Fitting a helical minibinder to a ciliate TCTP domain

A surface that mixes acidic side chains with aromatic and other nonpolar groups poses a chemical problem: a binder has to cover the greasy parts without stranding charges or backbone groups away from water. Here that surface belongs to a TCTP domain-containing protein from Oligohymenophorea, and its partner is a 63-residue minibinder. Nothing was tested at the bench, so every structure and every effect on binding is a computed prediction.

Target sequence: MKIYVDAFSGEEIVSDSFNMEEKFEGVIGEVQSQDIVKGALNVDVGAGGHFGGKNEDEEDGGVEDQAQKVNNIIDAFKYAETQFTKADYVTYFKAYAKKVKAYLEANKPDRVASFQKGAGEFIKWVSANFNELQFYCPESYDMENHIVLGYYKEGQAAPAFVYILDGLKEVKM

Starting binder: GEEEFFANFTLEELEELRREMMRLMREAREEGDEGRFYELVLFNSKLFRYWKMLLKAEEEAAQ

Predicted structure:
Amino acid sequence: MKIYVDAFSGEEIVSDSFNMEEKFEGVIGEVQSQDIVKGALNVDVGAGGHFGGKNEDEEDGGVEDQAQKVNNIIDAFKYAETQFTKADYVTYFKAYAKKVKAYLEANKPDRVASFQKGAGEFIKWVSANFNELQFYCPESYDMENHIVLGYYKEGQAAPAFVYILDGLKEVKM
Amino acid sequence: GEEEFFANFTLEELEELRREMMRLMREAREEGDEGRFYELVLFNSKLFRYWKMLLKAEEEAAQ
């Protein structure tokens, strides 16, 4: 199993256990997320060894500790949804893309031309679709690092997540 | 409003505040304090926006 990490911060962004579709000359990776059911496991029980069999609180009651739906990728990688204006994202992306280009020049020079073309197409797509996009900060919560985008495809209850793939490295776990 | 609050800080102080917000967000997440986590997310976003604006202004003034 491989983890995609931010090439600059080393923080974990997403795993390759999700089907990654490449777009924009391979600059962008896209993954369809899913809602999963997670019980009321947020309850801090404090009991050693956990209650075996979940105790009598497992009574069917949808009245109290109803099982929560969570996004599989947000829950696994602890994304925090954040806010951007279009201008702020464009400013962010120009700075981040400059770092990616320098990284590619040093490590994958054959990617540089494709990155420049695909990044230009990507930011146009972002601008054209801005009102349909959400933004997520991964677990470092440093907004200078990799910002993940999200949007909803037709018929999907969970977002597709969008990554700047040229700014990620695969790390074997 | 929020710009007035941040205007009382130097760039270096804002960078320290950014690091502190990241730390507090991780702590709130670990403690399961979702209300505090959400409040910190909002503040962190506003802080980042102001910090980037200030960085850009200083870079332009230095050219």

The starting binder is modelled with two helices against the target. From helix 2, R18 forms a salt bridge with target D142, while M22, M25, R26 and R29 gather around target Y141. From helix 3, F37 and N44 also meet Y141, F48 rests against target F84, M143 and E144, W51 lies against E144, and R49 pairs with target D88. Each variant is made from, and compared with, the best design so far, called the working design. Substitutions are always in the binder, and residues numbered above 63 always belong to the target.

The first variant combines R26->A, R49->M and K52->L. Predicted affinity class: improved. On helix 3, L52 lies against target T91 and Y92, where the lysine only grazed E144, and M49 trades the salt bridge for packing against D88 and T91. On helix 2, A26 gives up a hydrogen bond to the S140 backbone. Binder R18 also gains a salt bridge to E144, and F48 reaches Y92. Better nonpolar coverage of the target helix is a plausible cause, though no single substitution can be credited. All three enter the working design.

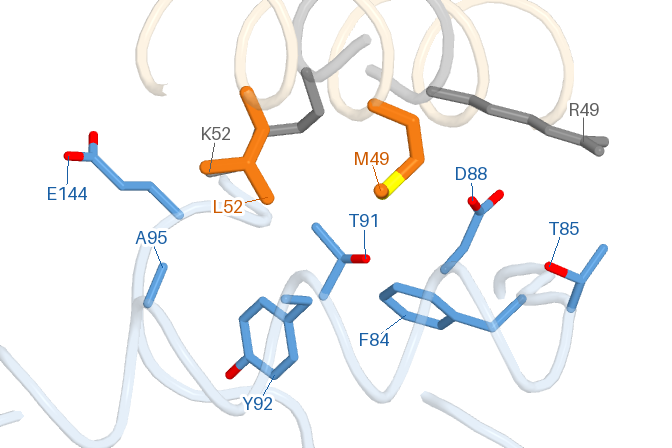
K52->L and R49->M near target D88, T91 and Y92, with old side chains gray, new ones orange and target residues blue. Here and below, any dashes link polar atoms that lie close in one sampled model; the discussion ignores those that don't recur across predictions.

The paired change R18->N and S45->D seems to hurt predicted binding badly, leaving no reliably placed complex. Asparagine lacks the charge and reach with which R18 bridges target D142 and E144. On helix 3, aspartate puts a charge where serine touched M143 and hydrogen-bonded to the Q83 backbone. Either could be responsible, and neither is kept.

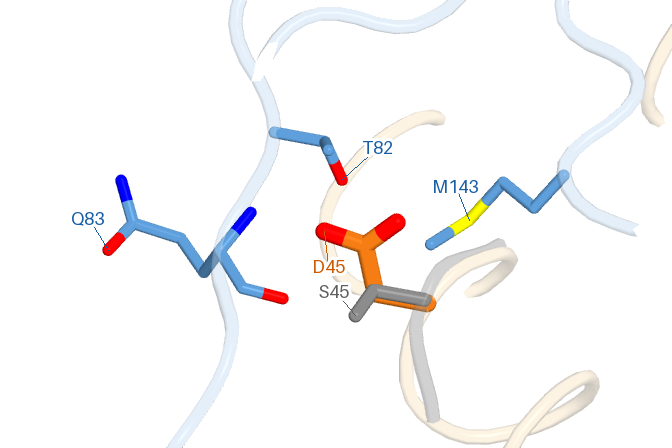
S45->D beside target T82, Q83 and M143, with the variant overlaid on the earlier pose.

What A26->R, R29->I and M49->R do to predicted binding is weaken it greatly. No dependable pose emerges. Isoleucine on helix 2 cannot make the hydrogen bond that R29 gives target Y141, and arginine replaces a methionine nestled against D88 and T91. Both restored arginines were compatible with the starting complex, which casts some suspicion on R29->I without isolating it.

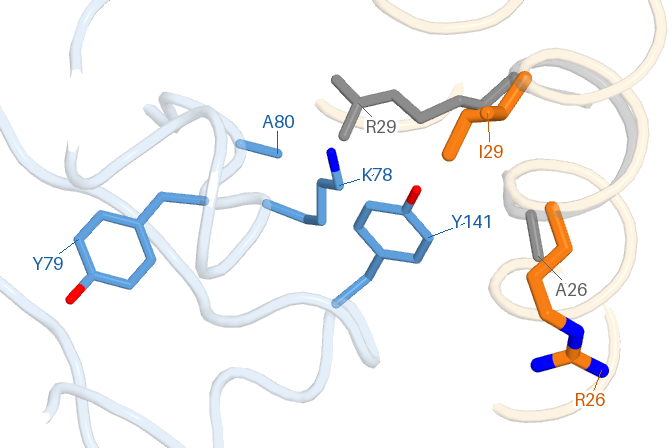
R29->I and A26->R near target Y79, A80 and Y141, overlaid on the earlier pose.

Predicted affinity class for M22->R with K56->I: improved. On helix 2, R22 lies against target Y141 and D142 just as methionine did, but brings a positive charge to an acidic loop. On helix 3, I56 only brushes T91, which the lysine contacted more fully. Charge complementarity at position 22 is a reasonable guess, although the contacts do not settle which substitution matters. Both are carried forward.

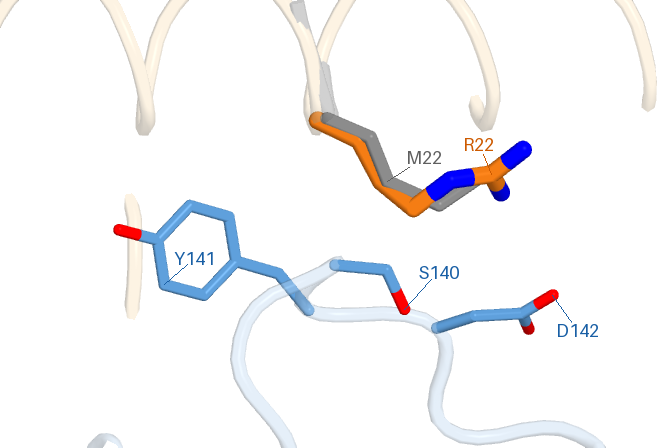
M22->R beside target S140, Y141 and D142.

Together, R18->D, V41->I and N44->S seem to hurt modelled binding severely. The binder adopts a different pose, with D18 and S44 meeting target K101 and I41 lying against A102, E105 and A106. Previously, R18 paired with D142 and E144, V41 touched T82, and N44 bonded to the Y141 backbone. Reversing a charge beside two acids probably disfavors the original pose, and even the new one leaves D18 near the like-charged E105. The variant is dropped.

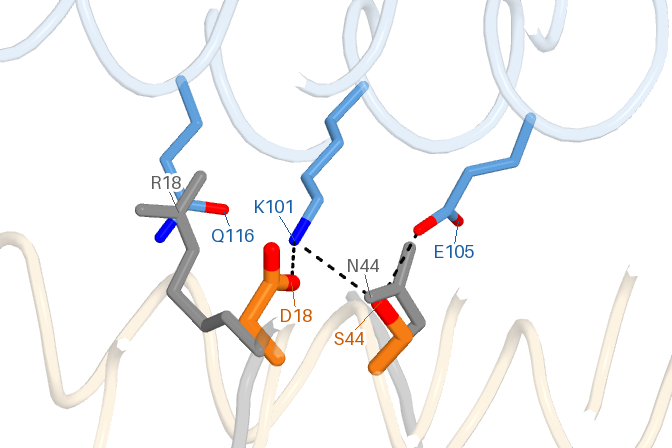
R18->D and N44->S near target K101 and E105, with the old binder overlaid on the new pose.

The expected effect of R22->F, A26->K and N44->W is to weaken binding. F22 keeps contact with target Y141 but loses D142, while K26 hardly reaches Y141. W44 retains the hydrogen bond to the Y141 backbone and adds contact with M143. Along helix 3, binder S45 switches its hydrogen bond from Q83 to T82, and L52 leaves T91. The lost charge or the added bulk may outweigh the new contacts, and the working design stands.

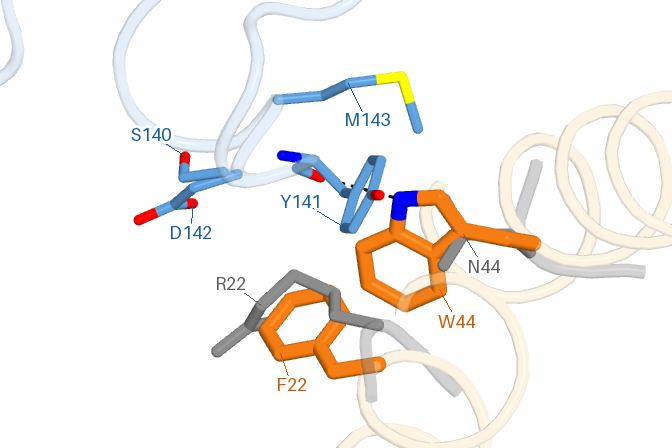
R22->F and N44->W beside target Y141, D142 and M143.

Predicted affinity class for V41->N: improved. Valine on helix 3 rested against target T82, whereas asparagine hydrogen-bonds to the backbone of E81. Loops often leave backbone groups available, and a small amide suits them. Elsewhere, binder R22 gains a salt bridge to D142, while L42 and S45 lose contacts with Q83. This substitution earns the credit alone, though part of its benefit may come through those shifts. N41 joins the working design.

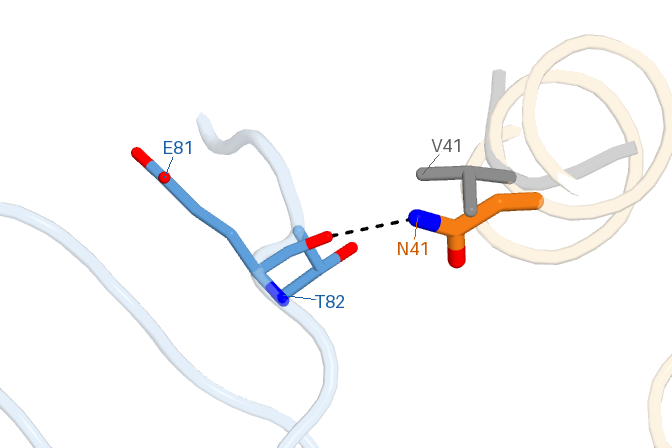
V41->N beside target E81 and T82.

The combination of M49->E and E59->Y seems to hurt greatly in the prediction, which finds no convincing arrangement of the pair. M49 covers target F84, D88 and T91, so glutamate there would set one acid against another while removing nonpolar contact. E59, near the end of helix 3, only grazes K98, making position 49 the likelier cause. Neither substitution is retained.

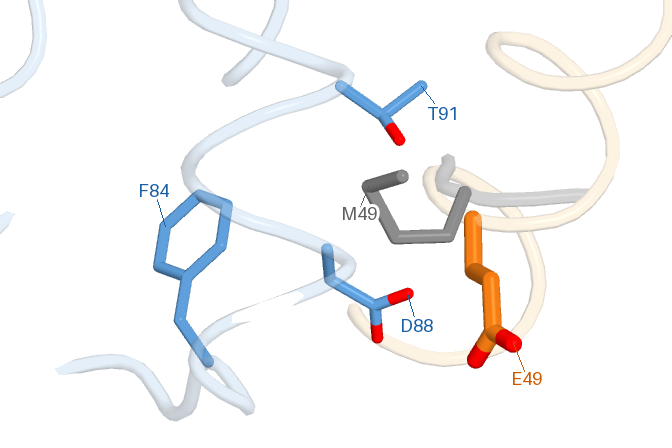
M49->E beside target F84, D88 and T91.

What R22->E, F37->Y and F48->M do to computed binding is weaken it sharply, and the binder's placement becomes uncertain. Glutamate would face target D142, the former salt-bridge partner of R22. Tyrosine adds a hydroxyl where F37 meets A80 and Y141, and methionine removes the ring that F48 sets against Y92, M143 and E144. These possible costs cannot be separated, and all three substitutions are discarded.

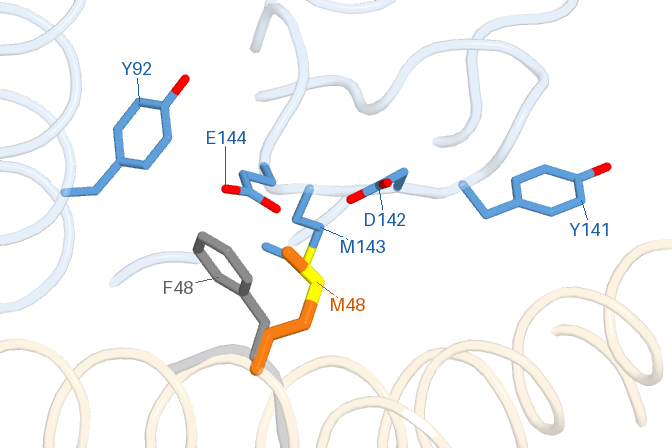
F48->M among target Y92, M143 and E144, overlaid on the earlier pose.

Predicted affinity class for M25->V with L52->D: severely compromised. There is no trustworthy pose to inspect, but the old contacts suggest reasons. Valine may be too short to reach target Y141 as M25 does. Aspartate in place of L52 would press a charge against T91 and Y92, shedding water without a positive partner. The working design keeps M25 and L52.

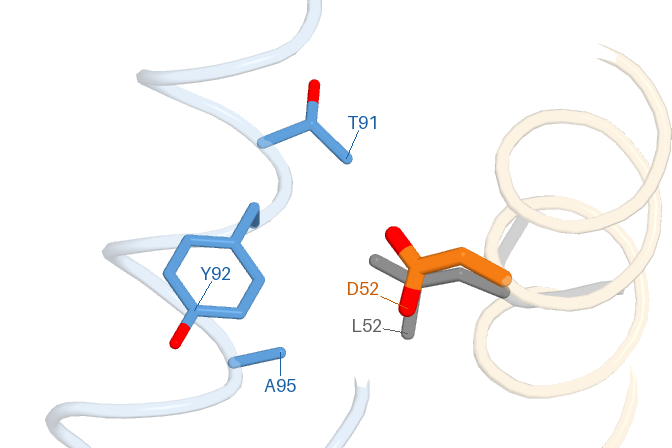
L52->D near target T91, Y92 and A95, overlaid on the earlier pose.

The I56->R change seems to hurt predicted binding substantially. Yet arginine forms a salt bridge with target D88 and a hydrogen bond with T91, which isoleucine merely brushed. Other binder contacts rearrange: S45 loses M143, F48 loses Y92 and M49 loses T91, while new ones form with T82, F84 and D88. The arginine may draw helix 3 out of a better fit, a reminder to judge a new salt bridge by the whole interface. I56 stays.

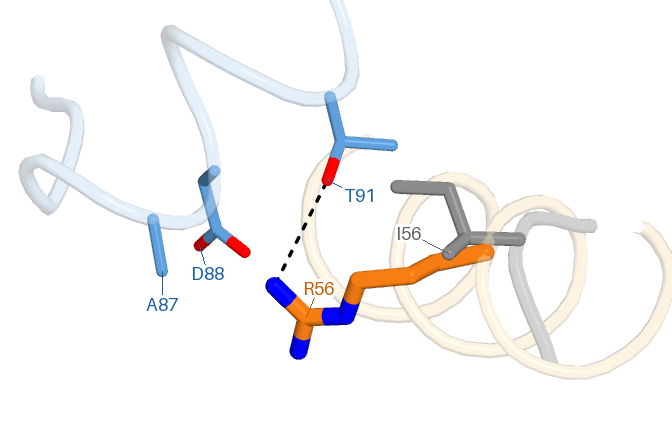
I56->R near target D88 and T91, with the old binder overlaid on the new pose.

What S45->W and M49->N are expected to do to binding is weaken it markedly. Tryptophan keeps the serine's contact with target M143 and adds Q83, but asparagine touches only D88, giving up F84 and T91. Lost nonpolar coverage would fit the other results at position 49, although the bulky W45 may also contribute. The pair is set aside.

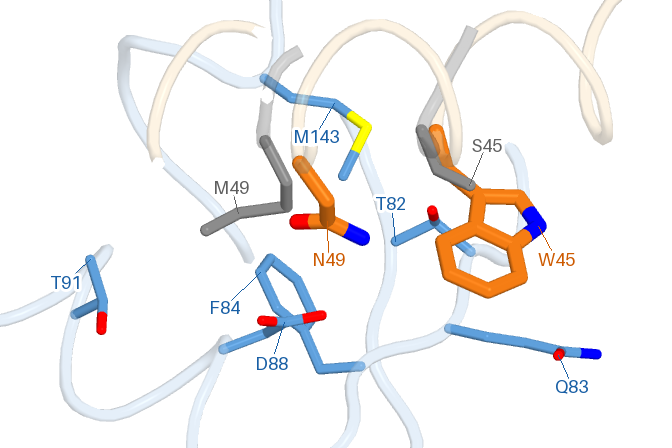
S45->W and M49->N among target Q83, F84, D88, T91 and M143.

Predicted affinity class for A26->K alone: essentially unaltered. Like alanine, lysine makes only glancing contact with target Y141, and its charge finds no partner. This suggests that the earlier setback involving A26->K owed more to R22->F or N44->W. The working design retains alanine.

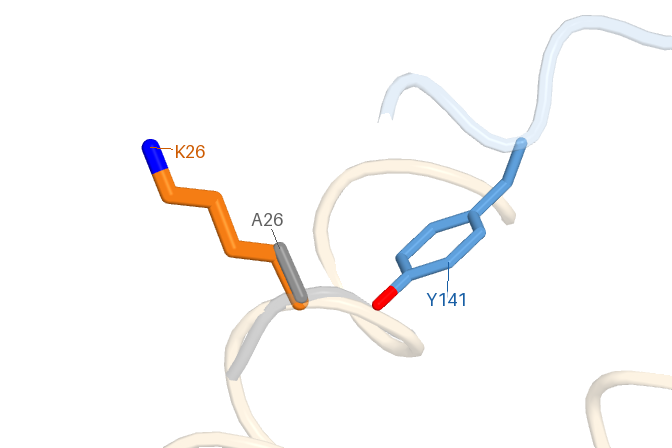
A26->K beside target Y141.

The combined R18->H, L52->D and I56->R change seems to hurt modelled binding heavily, with no credible complex obtained. Histidine is shorter than arginine and mostly neutral, so it is a poor substitute opposite target D142 and E144. Aspartate again removes the leucine covering T91 and Y92, and I56->R is already unfavorable alone. The result therefore says little about histidine itself, and nothing is carried forward.

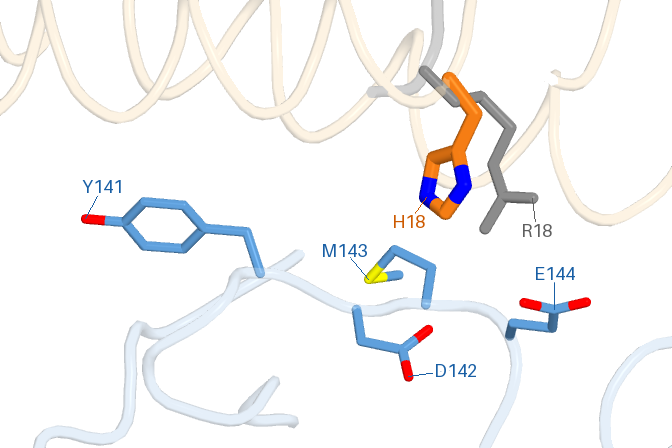
R18->H near target D142, M143 and E144.

What E15->S does to predicted binding is leave it about as it is. Neither side chain makes a lasting contact with the target from this part of helix 2, so removing the negative charge apparently relieves no important repulsion. E15 remains.

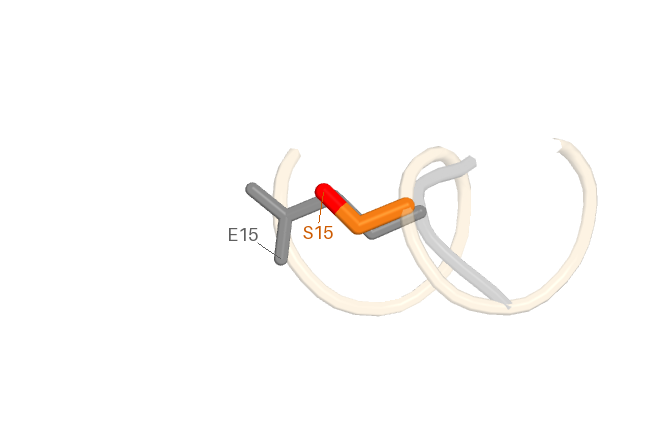
E15->S, with no target residue close enough to be drawn.

Predicted affinity class for E59->D: about unaltered. The shorter acid loses a marginal contact with target K98, and binder L52 slips away from T91. Neither loss appears to matter much here, and the working design keeps E59.

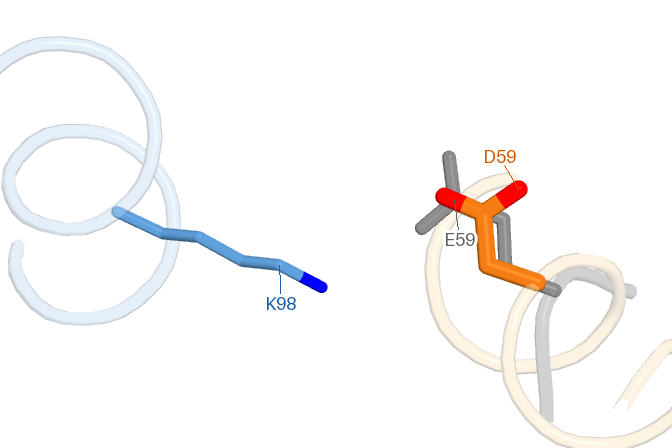
E59->D near target K98.

The best design overall is the one reached with V41->N, which also carries M22->R, R26->A, R49->M, K52->L and K56->I. It is predicted to bind far better than the starting binder, and its interface is modelled with confidence.

Final binder: GEEEFFANFTLEELEELRREMRRLMAEAREEGDEGRFYELNLFNSKLFMYWLMLLIAEEEAAQ

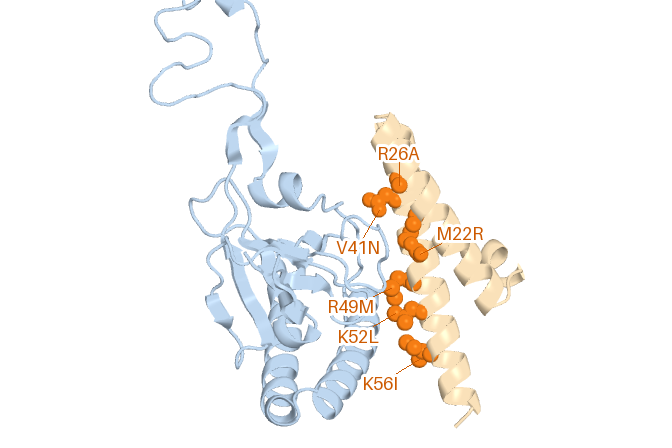
The whole final complex, with the target pale blue, the binder pale orange and side chains that differ from the start as orange spheres.

The predictions favor a binder that meets the target's acidic loop with long, positive side chains: R18 for D142 and E144, and R22 for D142. Target Y141 is flanked by binder R22 and the nonpolar M25 and F37. Small amides suit the loop backbones, with N44 bonding to Y141 and N41 to E81, the latter being the only improvement traced to a single substitution. Further along helix 3, the favored design uses hydrophobic F48, M49 and L52 to cover target F84, T91, Y92 and M143, with small S45 beside M143 and W51 against E144. Most of these preferences are inferred from grouped substitutions, and that for W51 from contacts alone.

The predictions argue against acids at binder positions 18, 22, 45, 49 and 52, against giving up nonpolar coverage at 49, and against arginine at 56 despite its salt bridge. Tryptophan at 44 or 45 also warrants caution. The single substitutions tried at peripheral positions 15, 26 and 59 make little predicted difference, so the priorities are positive charge at the acidic loop, hydrogen bonds to exposed backbone, and nonpolar packing on the target helix.